# Substitutions in a minibinder against an SRPBCC family protein

## The starting design and how it sits

The starting design is a 75-residue minibinder with three helices, modelled against an SRPBCC family protein from Jeotgalibaca porci. The target sequence may be a single domain of that protein. Every structure and binding effect described here is computed, and none is measured.

Target sequence: MNYRFENGKHAQLTIDLEIAAAKSEIWKLLATTEGITQWFPELHADNLPEAGMLTFKTENGQEEMTLLEYVEGAILSFKWGSGRVSFMLKELESAKTLIHFKEQLPYDFTGLSKDLAGWMMQLERLRTIAEKRAFTLDKDTFRKYIEEIETSLSERVI

Starting design: MSSFSPKVVDIVWILSIYVSQFSISVFGDPEELEEFMNELLEELIAENDLTEEEEEELREVLKEMLKKVKKKKKK

Predicted starting complex, target first:
């Protein structure tokens, strides 16, 4: 996983991730409920793009994530609280795909560093599922990502 | 429709990341997860200006998440 954090008008995380799977397989993992719930159980992607939203569902309620951009097989972008996330897929080879992920959050976002670090972990999870590998939880990696992001945030002038 | 405040929703996101990863892992100790998740929630409560109602909602949500994970792992 190759990532960079940028302090600008918003906190911005950019990740380039190579996955040993076909672009169409990864698209199903992003753009369908059956796919996305394999790596993000609370997130639902029903009837895209016609529904105009994804849904975050818990037993106590649900939140609507407005669809921002949709290009079948290539681009999925949606609201994430007061911020946004986006996925762009590029075929490198028949069974090798690049995901270009971006997350943009305002600096007053609740749990800012932990949310950014969380998405890094969810992308590792997505790759594990797509590559059909066994997943092992690594708590130390989460703490490492949080620390790296908090260090970057502390360097912000504003 | 959601009954959660924006802050509660954002924190539930963070909590669900860990729970979802543990739920689908073939390895893991439920007691270690519970300890880690309680520490994480207390950090988030301390870092944010939450009402007593919001804190109680979050503690209840985490309790239910952990209950489901323990039940699933026992099988």
């Amino acid at each position: 996983m190759n990532y960079r954090f940028e302090n600008g008008k918003h906190a911005q995380l950019t990740i380039d991730l190579e996955i040993a799977a076909a672009k169409s397989e990864i698209w199903k993992l992003l753009a369908t409920t059956e796919g996305i719930t394999q790596w993000f159980p609370e997130l639902h992607a029903d009837n895209l793009p016609e529904a105009g939203m994804l849904t975050f569902k818990t037993e106590n309620g649900q939140e609507e994530m407005t669809l921002l951009e949709y290009v079948e097989g290539a681009i999925l972008s949606f609201k994430w609280g007061s911020g946004r996330v986006s996925f762009m897929l590029k075929e490198l080879e028949s069974a090798k795909t690049l995901i270009h992920f971006k997350e943009q959050l305002p600096y007053d976002f609740t749990g800012l560093s932990k949310d950014l670090a969380g998405w890094m972990m969810q992308l590792e999870r997505l790759r594990t599922i797509a590559e059909k590998r066994a997943f092992t939880l690594d708590k130390d990696t989460f703490r490492k990502y949080i620390e790296e992001i908090e260090t970057s945030l502390s360097e912000r002038v504003i | 429709m959601s009954s959660f405040s924006p802050k509660v929703v954002d924190i539930v996101w963070i909590l669900s990341i860990y729970v979802s990863q543990f739920s689908i892992s073939v390895f893991g100790d439920p007691e270690e997860l519970e300890e880690f998740m309680n520490e994480l929630l207390e950090e988030l409560i301390a870092e944010n200006d939450l009402t007593e109602e919001e804190e109680e909602e979050l503690r209840e949500v985490l309790k239910e998440m952990l209950k489901k994970v323990k039940k699933k792992k026992k099988k």

Binder helix 1 supplies much of the interface. Its Trp13 lies against target Phe56, Met65 and Trp80, while its Ile14, Ile17 and Gln21 follow the target helix running from Lys114 to Arg125. Binder Tyr18 and Phe22 reach target Phe142 and Leu137, respectively.

Binder helix 2 gathers Leu40, Glu43, Leu44 and Glu47 around target Lys114. The binder's N-terminal loop and helix 3 meet the target loop that carries Glu59 and Asn60. Each round makes one substitution in the running best, which at first is this design.

## The middle and far end of helix 1

Round 1 makes W13R, replacing the binder tryptophan that rests on target Phe56, Met65 and Trp80. The variant is far superior by the score and becomes the running best.

Arg13 gives up Met65 but keeps both aromatic partners and adds a salt bridge to target Glu63. Arginine probably suits this site because its long chain and flat guanidinium group can lie against rings while pairing with an acid. Nearby contacts shift too: binder Ser16 gains a hydrogen bond to target Glu42, and binder Ile17 reaches target Phe56 as binder Val12 leaves it.

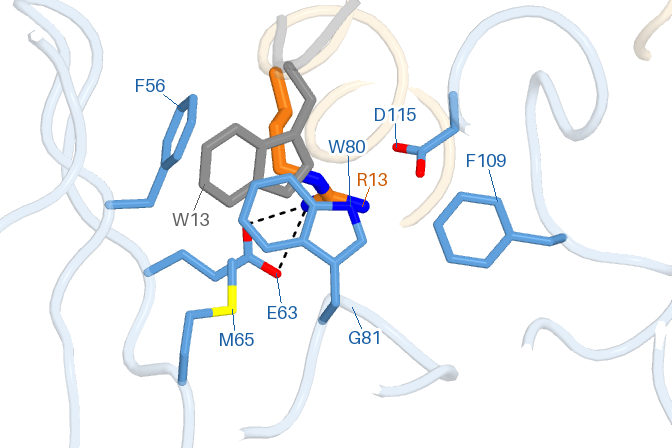
W13R among target Phe56, Glu63, Met65 and Trp80, with the old side chain in gray, the new one in orange and target residues in blue. Each close-up shows one of several predicted models, with close polar atoms joined by dashes; the description keeps to bonds found in a majority of the models.

Round 2 tries I24N farther along the helix, where the isoleucine just grazes target Arg125. The substitution is predicted to be harmless but brings no gain, so Ile24 stays. Asparagine makes the same marginal contact, which suggests that little depends on a hydrophobic side chain here.

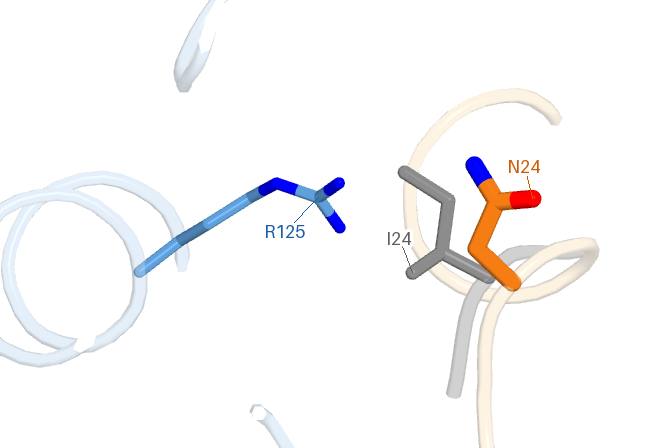
I24N beside target Arg125.

## Around target Asn60 and Lys114

In round 3, M1S replaces the binder's first residue, which lies against target Asn60 and Gly61. The result is inferior by the score, and Met1 is retained. Ser1 only brushes Gly61. The likely cost is lost packing, since serine is too short to cover the loop as methionine does.

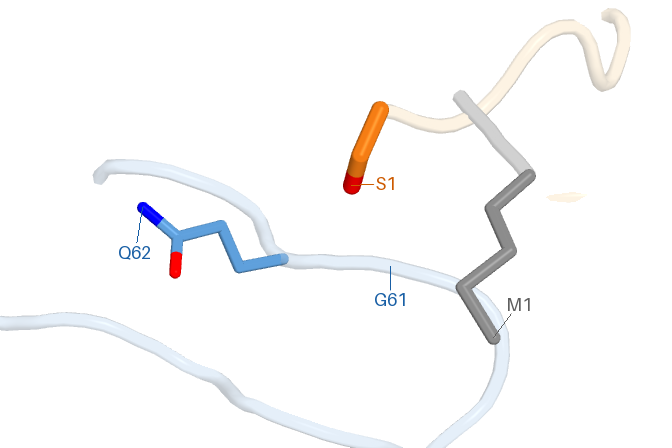
M1S near target Gly61 and Gln62, with the old binder laid onto the new pose.

Round 4 makes L40D in helix 2, at a leucine that sits against target Lys114. This is predicted to be harmful and is dropped.

Asp40 still touches Lys114 and forms a salt bridge with it, but helix 1 loses contacts: binder Ile14 with target Gly111, binder Ile17 with target Gln122, and the hydrogen bond from binder Ser16 to target Glu42. Leucine is a good match for the hydrocarbon stem of a lysine, whereas aspartate is costly to bury and favors helices less. Those costs may outweigh the new charge pair.

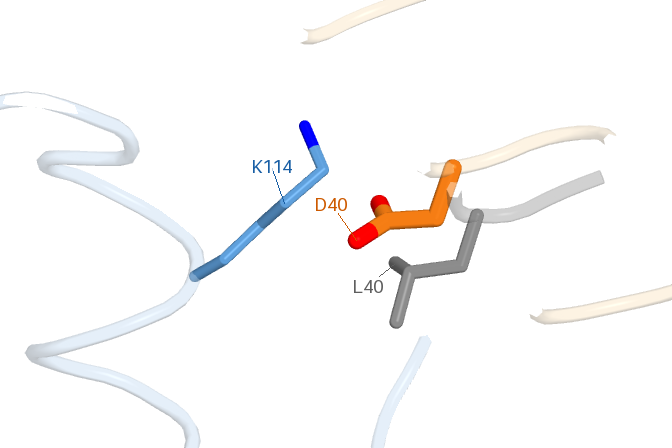
L40D next to target Lys114.

Round 5 moves to helix 3 with V61H, where the valine contacts target Asn60. By the score the variant is inferior, so Val61 remains. His61 keeps the contact and adds a hydrogen bond to Asn60. Elsewhere, binder Gln21 gains a hydrogen bond to target Arg125, and binder Ser16 loses its packing against target Glu42. These contacts do not clearly explain the decline, though a bulkier, polar ring may fit the space less well.

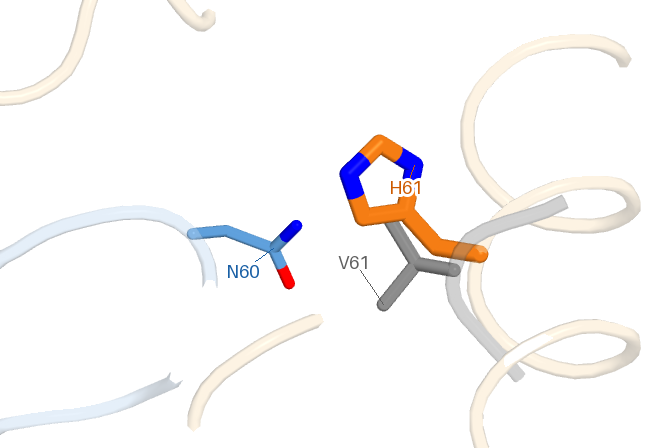
V61H beside target Asn60.

Round 6 tests E47Q on a helix 2 glutamate that forms a salt bridge with target Lys114 and lies near the like charge of target Glu150. The score is about level, and the running best is unchanged. Gln47 hydrogen-bonds to both target residues. Removing the charge plausibly trades away an attraction and a repulsion of similar weight.

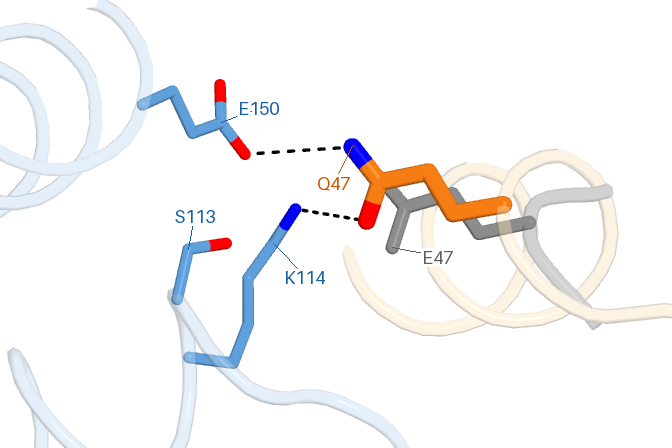
E47Q with target Ser113, Lys114 and Glu150.

## The site at target Phe56, Glu63 and Trp80

Round 7 makes R13K, exchanging the binder arginine that lies on target Phe56 and Trp80 and pairs with target Glu63. The substitution is predicted to be very harmful, and Arg13 is kept.

Lys13 preserves the salt bridge and the Phe56 contact but loses Trp80. Positive charge alone therefore seems insufficient. Tryptophan touches both rings without the salt bridge, and lysine has the salt bridge without Trp80. Only arginine combines these features, which is the likely source of its advantage.

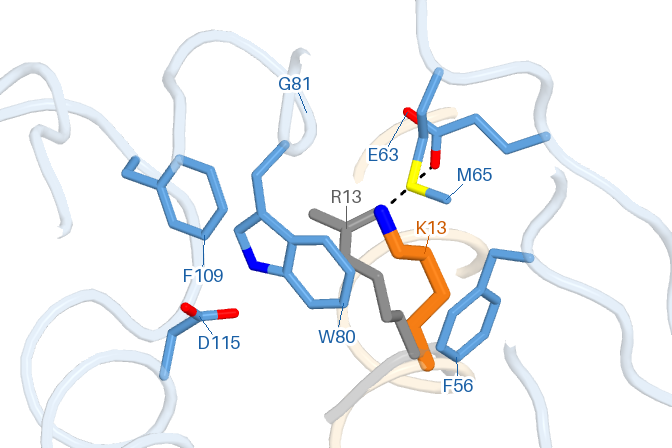
R13K among target Phe56, Glu63, Met65 and Trp80.

## Helix 2 along target Lys114, Phe142 and Arg143

Round 8 introduces E43W. The binder glutamate leans on target Lys114 and forms salt bridges with it and with target Arg143. The variant is neither superior nor inferior by the score and is not adopted. Trp43 lies against Lys114 with both salt bridges gone. Either its broad ring compensates, or the bridges contribute little.

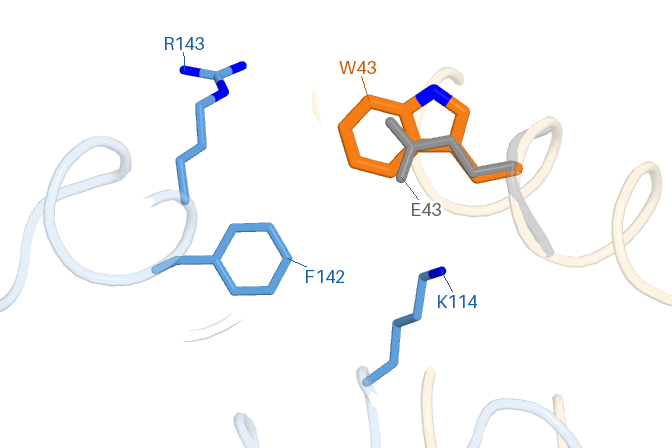
E43W near target Lys114, Phe142 and Arg143.

Round 9 makes F36S at a binder phenylalanine that, in the running best, touches target Phe142. The predicted effect is neutral, and Phe36 stays. Ser36 has no lasting contact with the target, so this aromatic pairing appears dispensable.

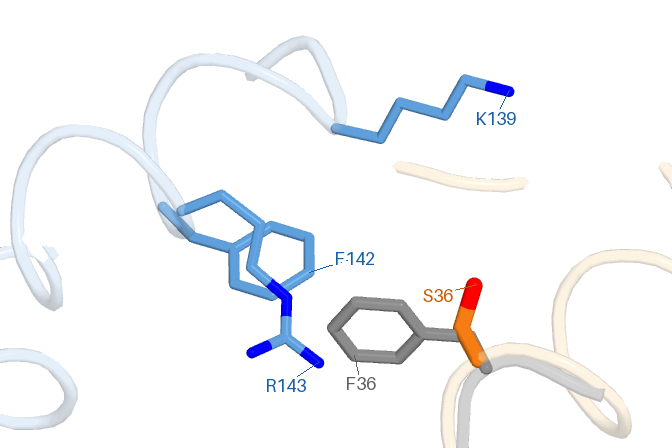
F36S with target Lys139, Phe142 and Arg143.

In round 10, E43Q returns to the binder glutamate that bridges target Lys114 and Arg143. It scores about the same as the running best, which stands. Gln43 rests against Lys114 and hydrogen-bonds to it. Two very different neutral residues now match glutamate here, suggesting that its charge adds little, as is common for salt bridges that compete with water.

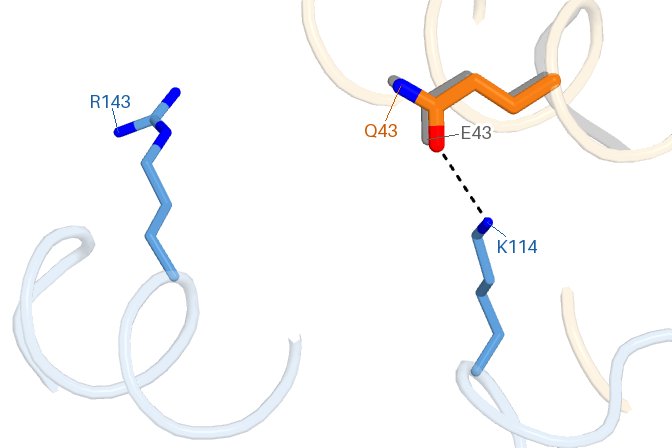
E43Q beside target Lys114 and Arg143.

Round 11 tries F36W, again at the binder ring that meets target Phe142. This is predicted to be harmless, without benefit, and is not carried forward. Trp36 keeps the same partner. With serine, phenylalanine and tryptophan all comparable, side-chain size seems to matter little at this position.

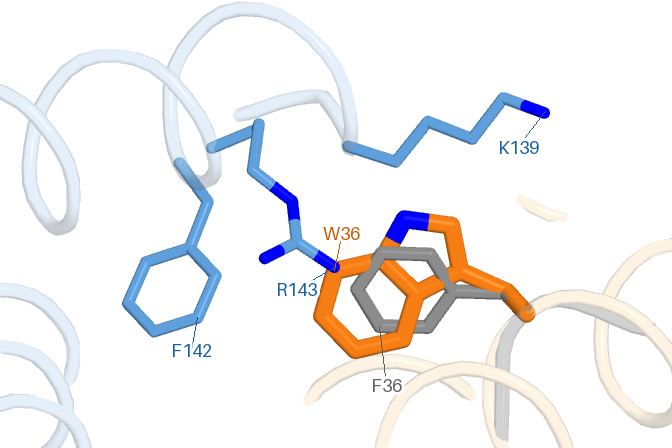
F36W with target Lys139, Phe142 and Arg143.

## The edges at target Arg125 and Thr110

Round 12 makes I24H, at the binder isoleucine that lightly touches target Arg125. The score hardly moves, and Ile24 is retained. His24 holds no steady contact with the target, although binder Gln21 gains hydrogen bonds to target Arg125 and the backbone of target Trp39. Together with I24N, this points to a tolerant, peripheral position.

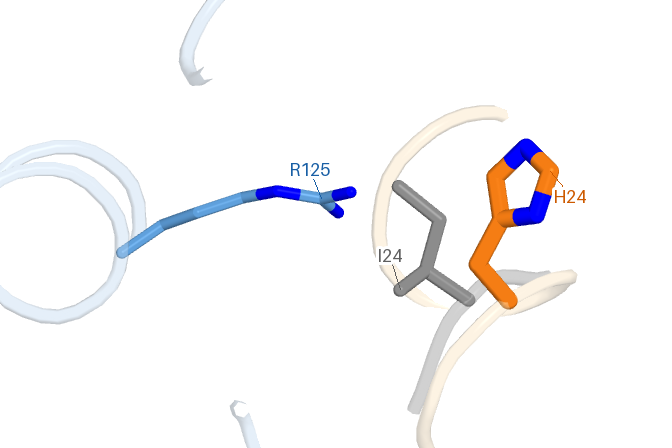
I24H near target Arg125.

Round 13 places N48H in the loop after binder helix 2, where the asparagine skims target Thr110 and Gly111. The prediction is neutral, leaving the running best as it is. His48 settles against Thr110 and hydrogen-bonds to the backbone of Gly111. The added contacts bring no evident gain, perhaps because they only replace interactions with water.

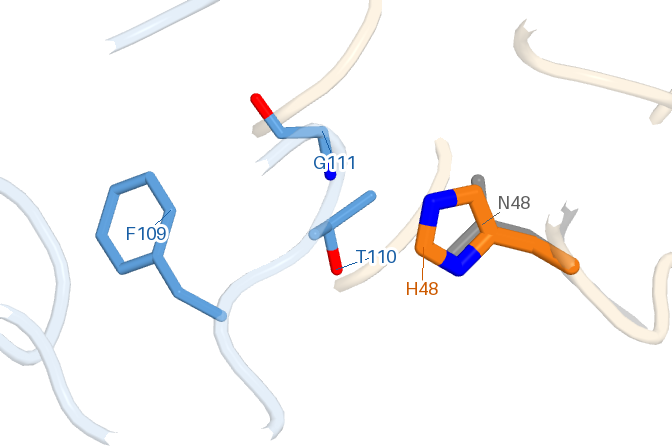
N48H beside target Phe109, Thr110 and Gly111.

## The patch at target Met121, Gln122 and Phe135

Round 14 makes Q21L in helix 1. In the running best, this glutamine lies against target Gln122 and hydrogen-bonds to it. The substitution is predicted to be helpful, and the new running best carries W13R/Q21L.

Leu21 cannot make that hydrogen bond, but it nestles against target Met121 and Phe135 as well as Gln122. Neighboring binder Ser20 switches its hydrogen bond from target Glu42 to target Arg125. Methionine and phenylalanine offer a nonpolar surface, which leucine can probably cover without the cost of burying an amide.

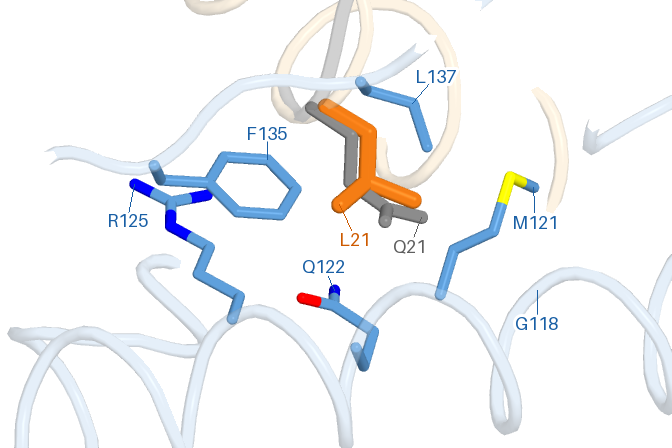
Q21L among target Met121, Gln122, Arg125 and Phe135.

## The N-terminal loop and the start of helix 1

Round 15 tests S3M at a binder loop serine with no stable target contact. The variant is comparable to the running best by the score and is set aside. Met3 finds no stable partner either, so it probably lies outside the interface. Contacts that appear elsewhere, including a salt bridge from binder Glu39 to target Arg143, make no apparent difference.

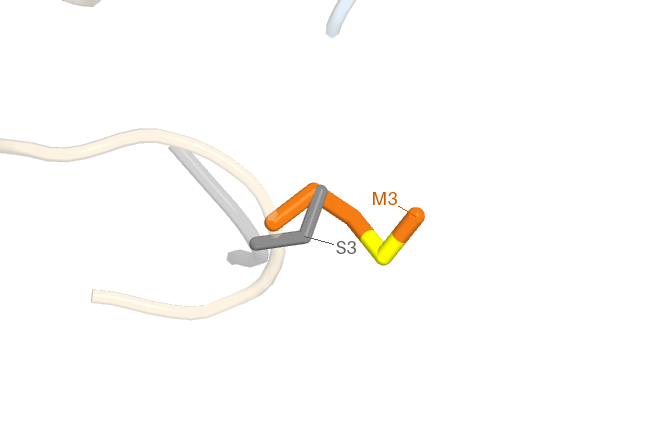
S3M, with no target residue close enough to be drawn.

Round 16 makes V9R, where the binder valine only just reaches target Glu63. It is predicted to be harmless but no improvement, so Val9 stays. Arg9 likewise only grazes Glu63 and forms no salt bridge. Placing a positive charge near this acid apparently does little without suitable geometry.

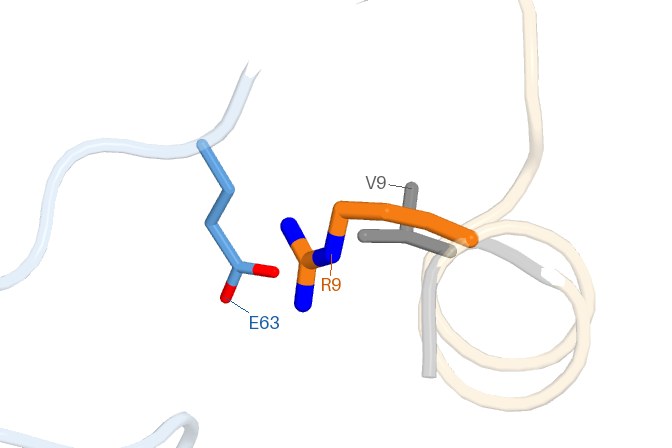
V9R near target Glu63.

## The whole interface

The best design overall is W13R/Q21L. It is far superior to the starting design by the score, and its interface is predicted with confidence.

Final design: MSSFSPKVVDIVRILSIYVSLFSISVFGDPEELEEFMNELLEELIAENDLTEEEEEELREVLKEMLKKVKKKKKK

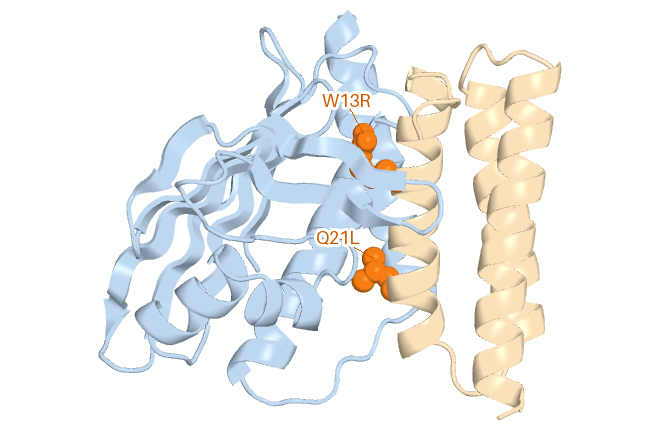
The final complex, with the target in pale blue, the binder in pale orange and the side chains changed by W13R/Q21L as orange spheres.

The predictions favor a binder anchored through helix 1. Position 13 does best with arginine, which lies on target Phe56 and Trp80 while pairing with target Glu63. Position 21 prefers nonpolar leucine to glutamine against target Met121 and Phe135. Binder Ile14, Ile17, Tyr18 and Phe22 fill out this face in the model, though no round tests them.

On the flanks, the predictions favor keeping nonpolar binder residues: Leu40 against target Lys114, and Met1 and Val61 at the target's Asn60 loop. Binder positions 3, 9, 24, 36, 43, 47 and 48 tolerate the substitutions tried without gaining from them. The changes to avoid, by these predictions, are lysine for Arg13, serine for Met1, aspartate for Leu40 and histidine for Val61. The last two each add a polar contact and still fare worse, so a new salt bridge or hydrogen bond is best judged together with the packing around it.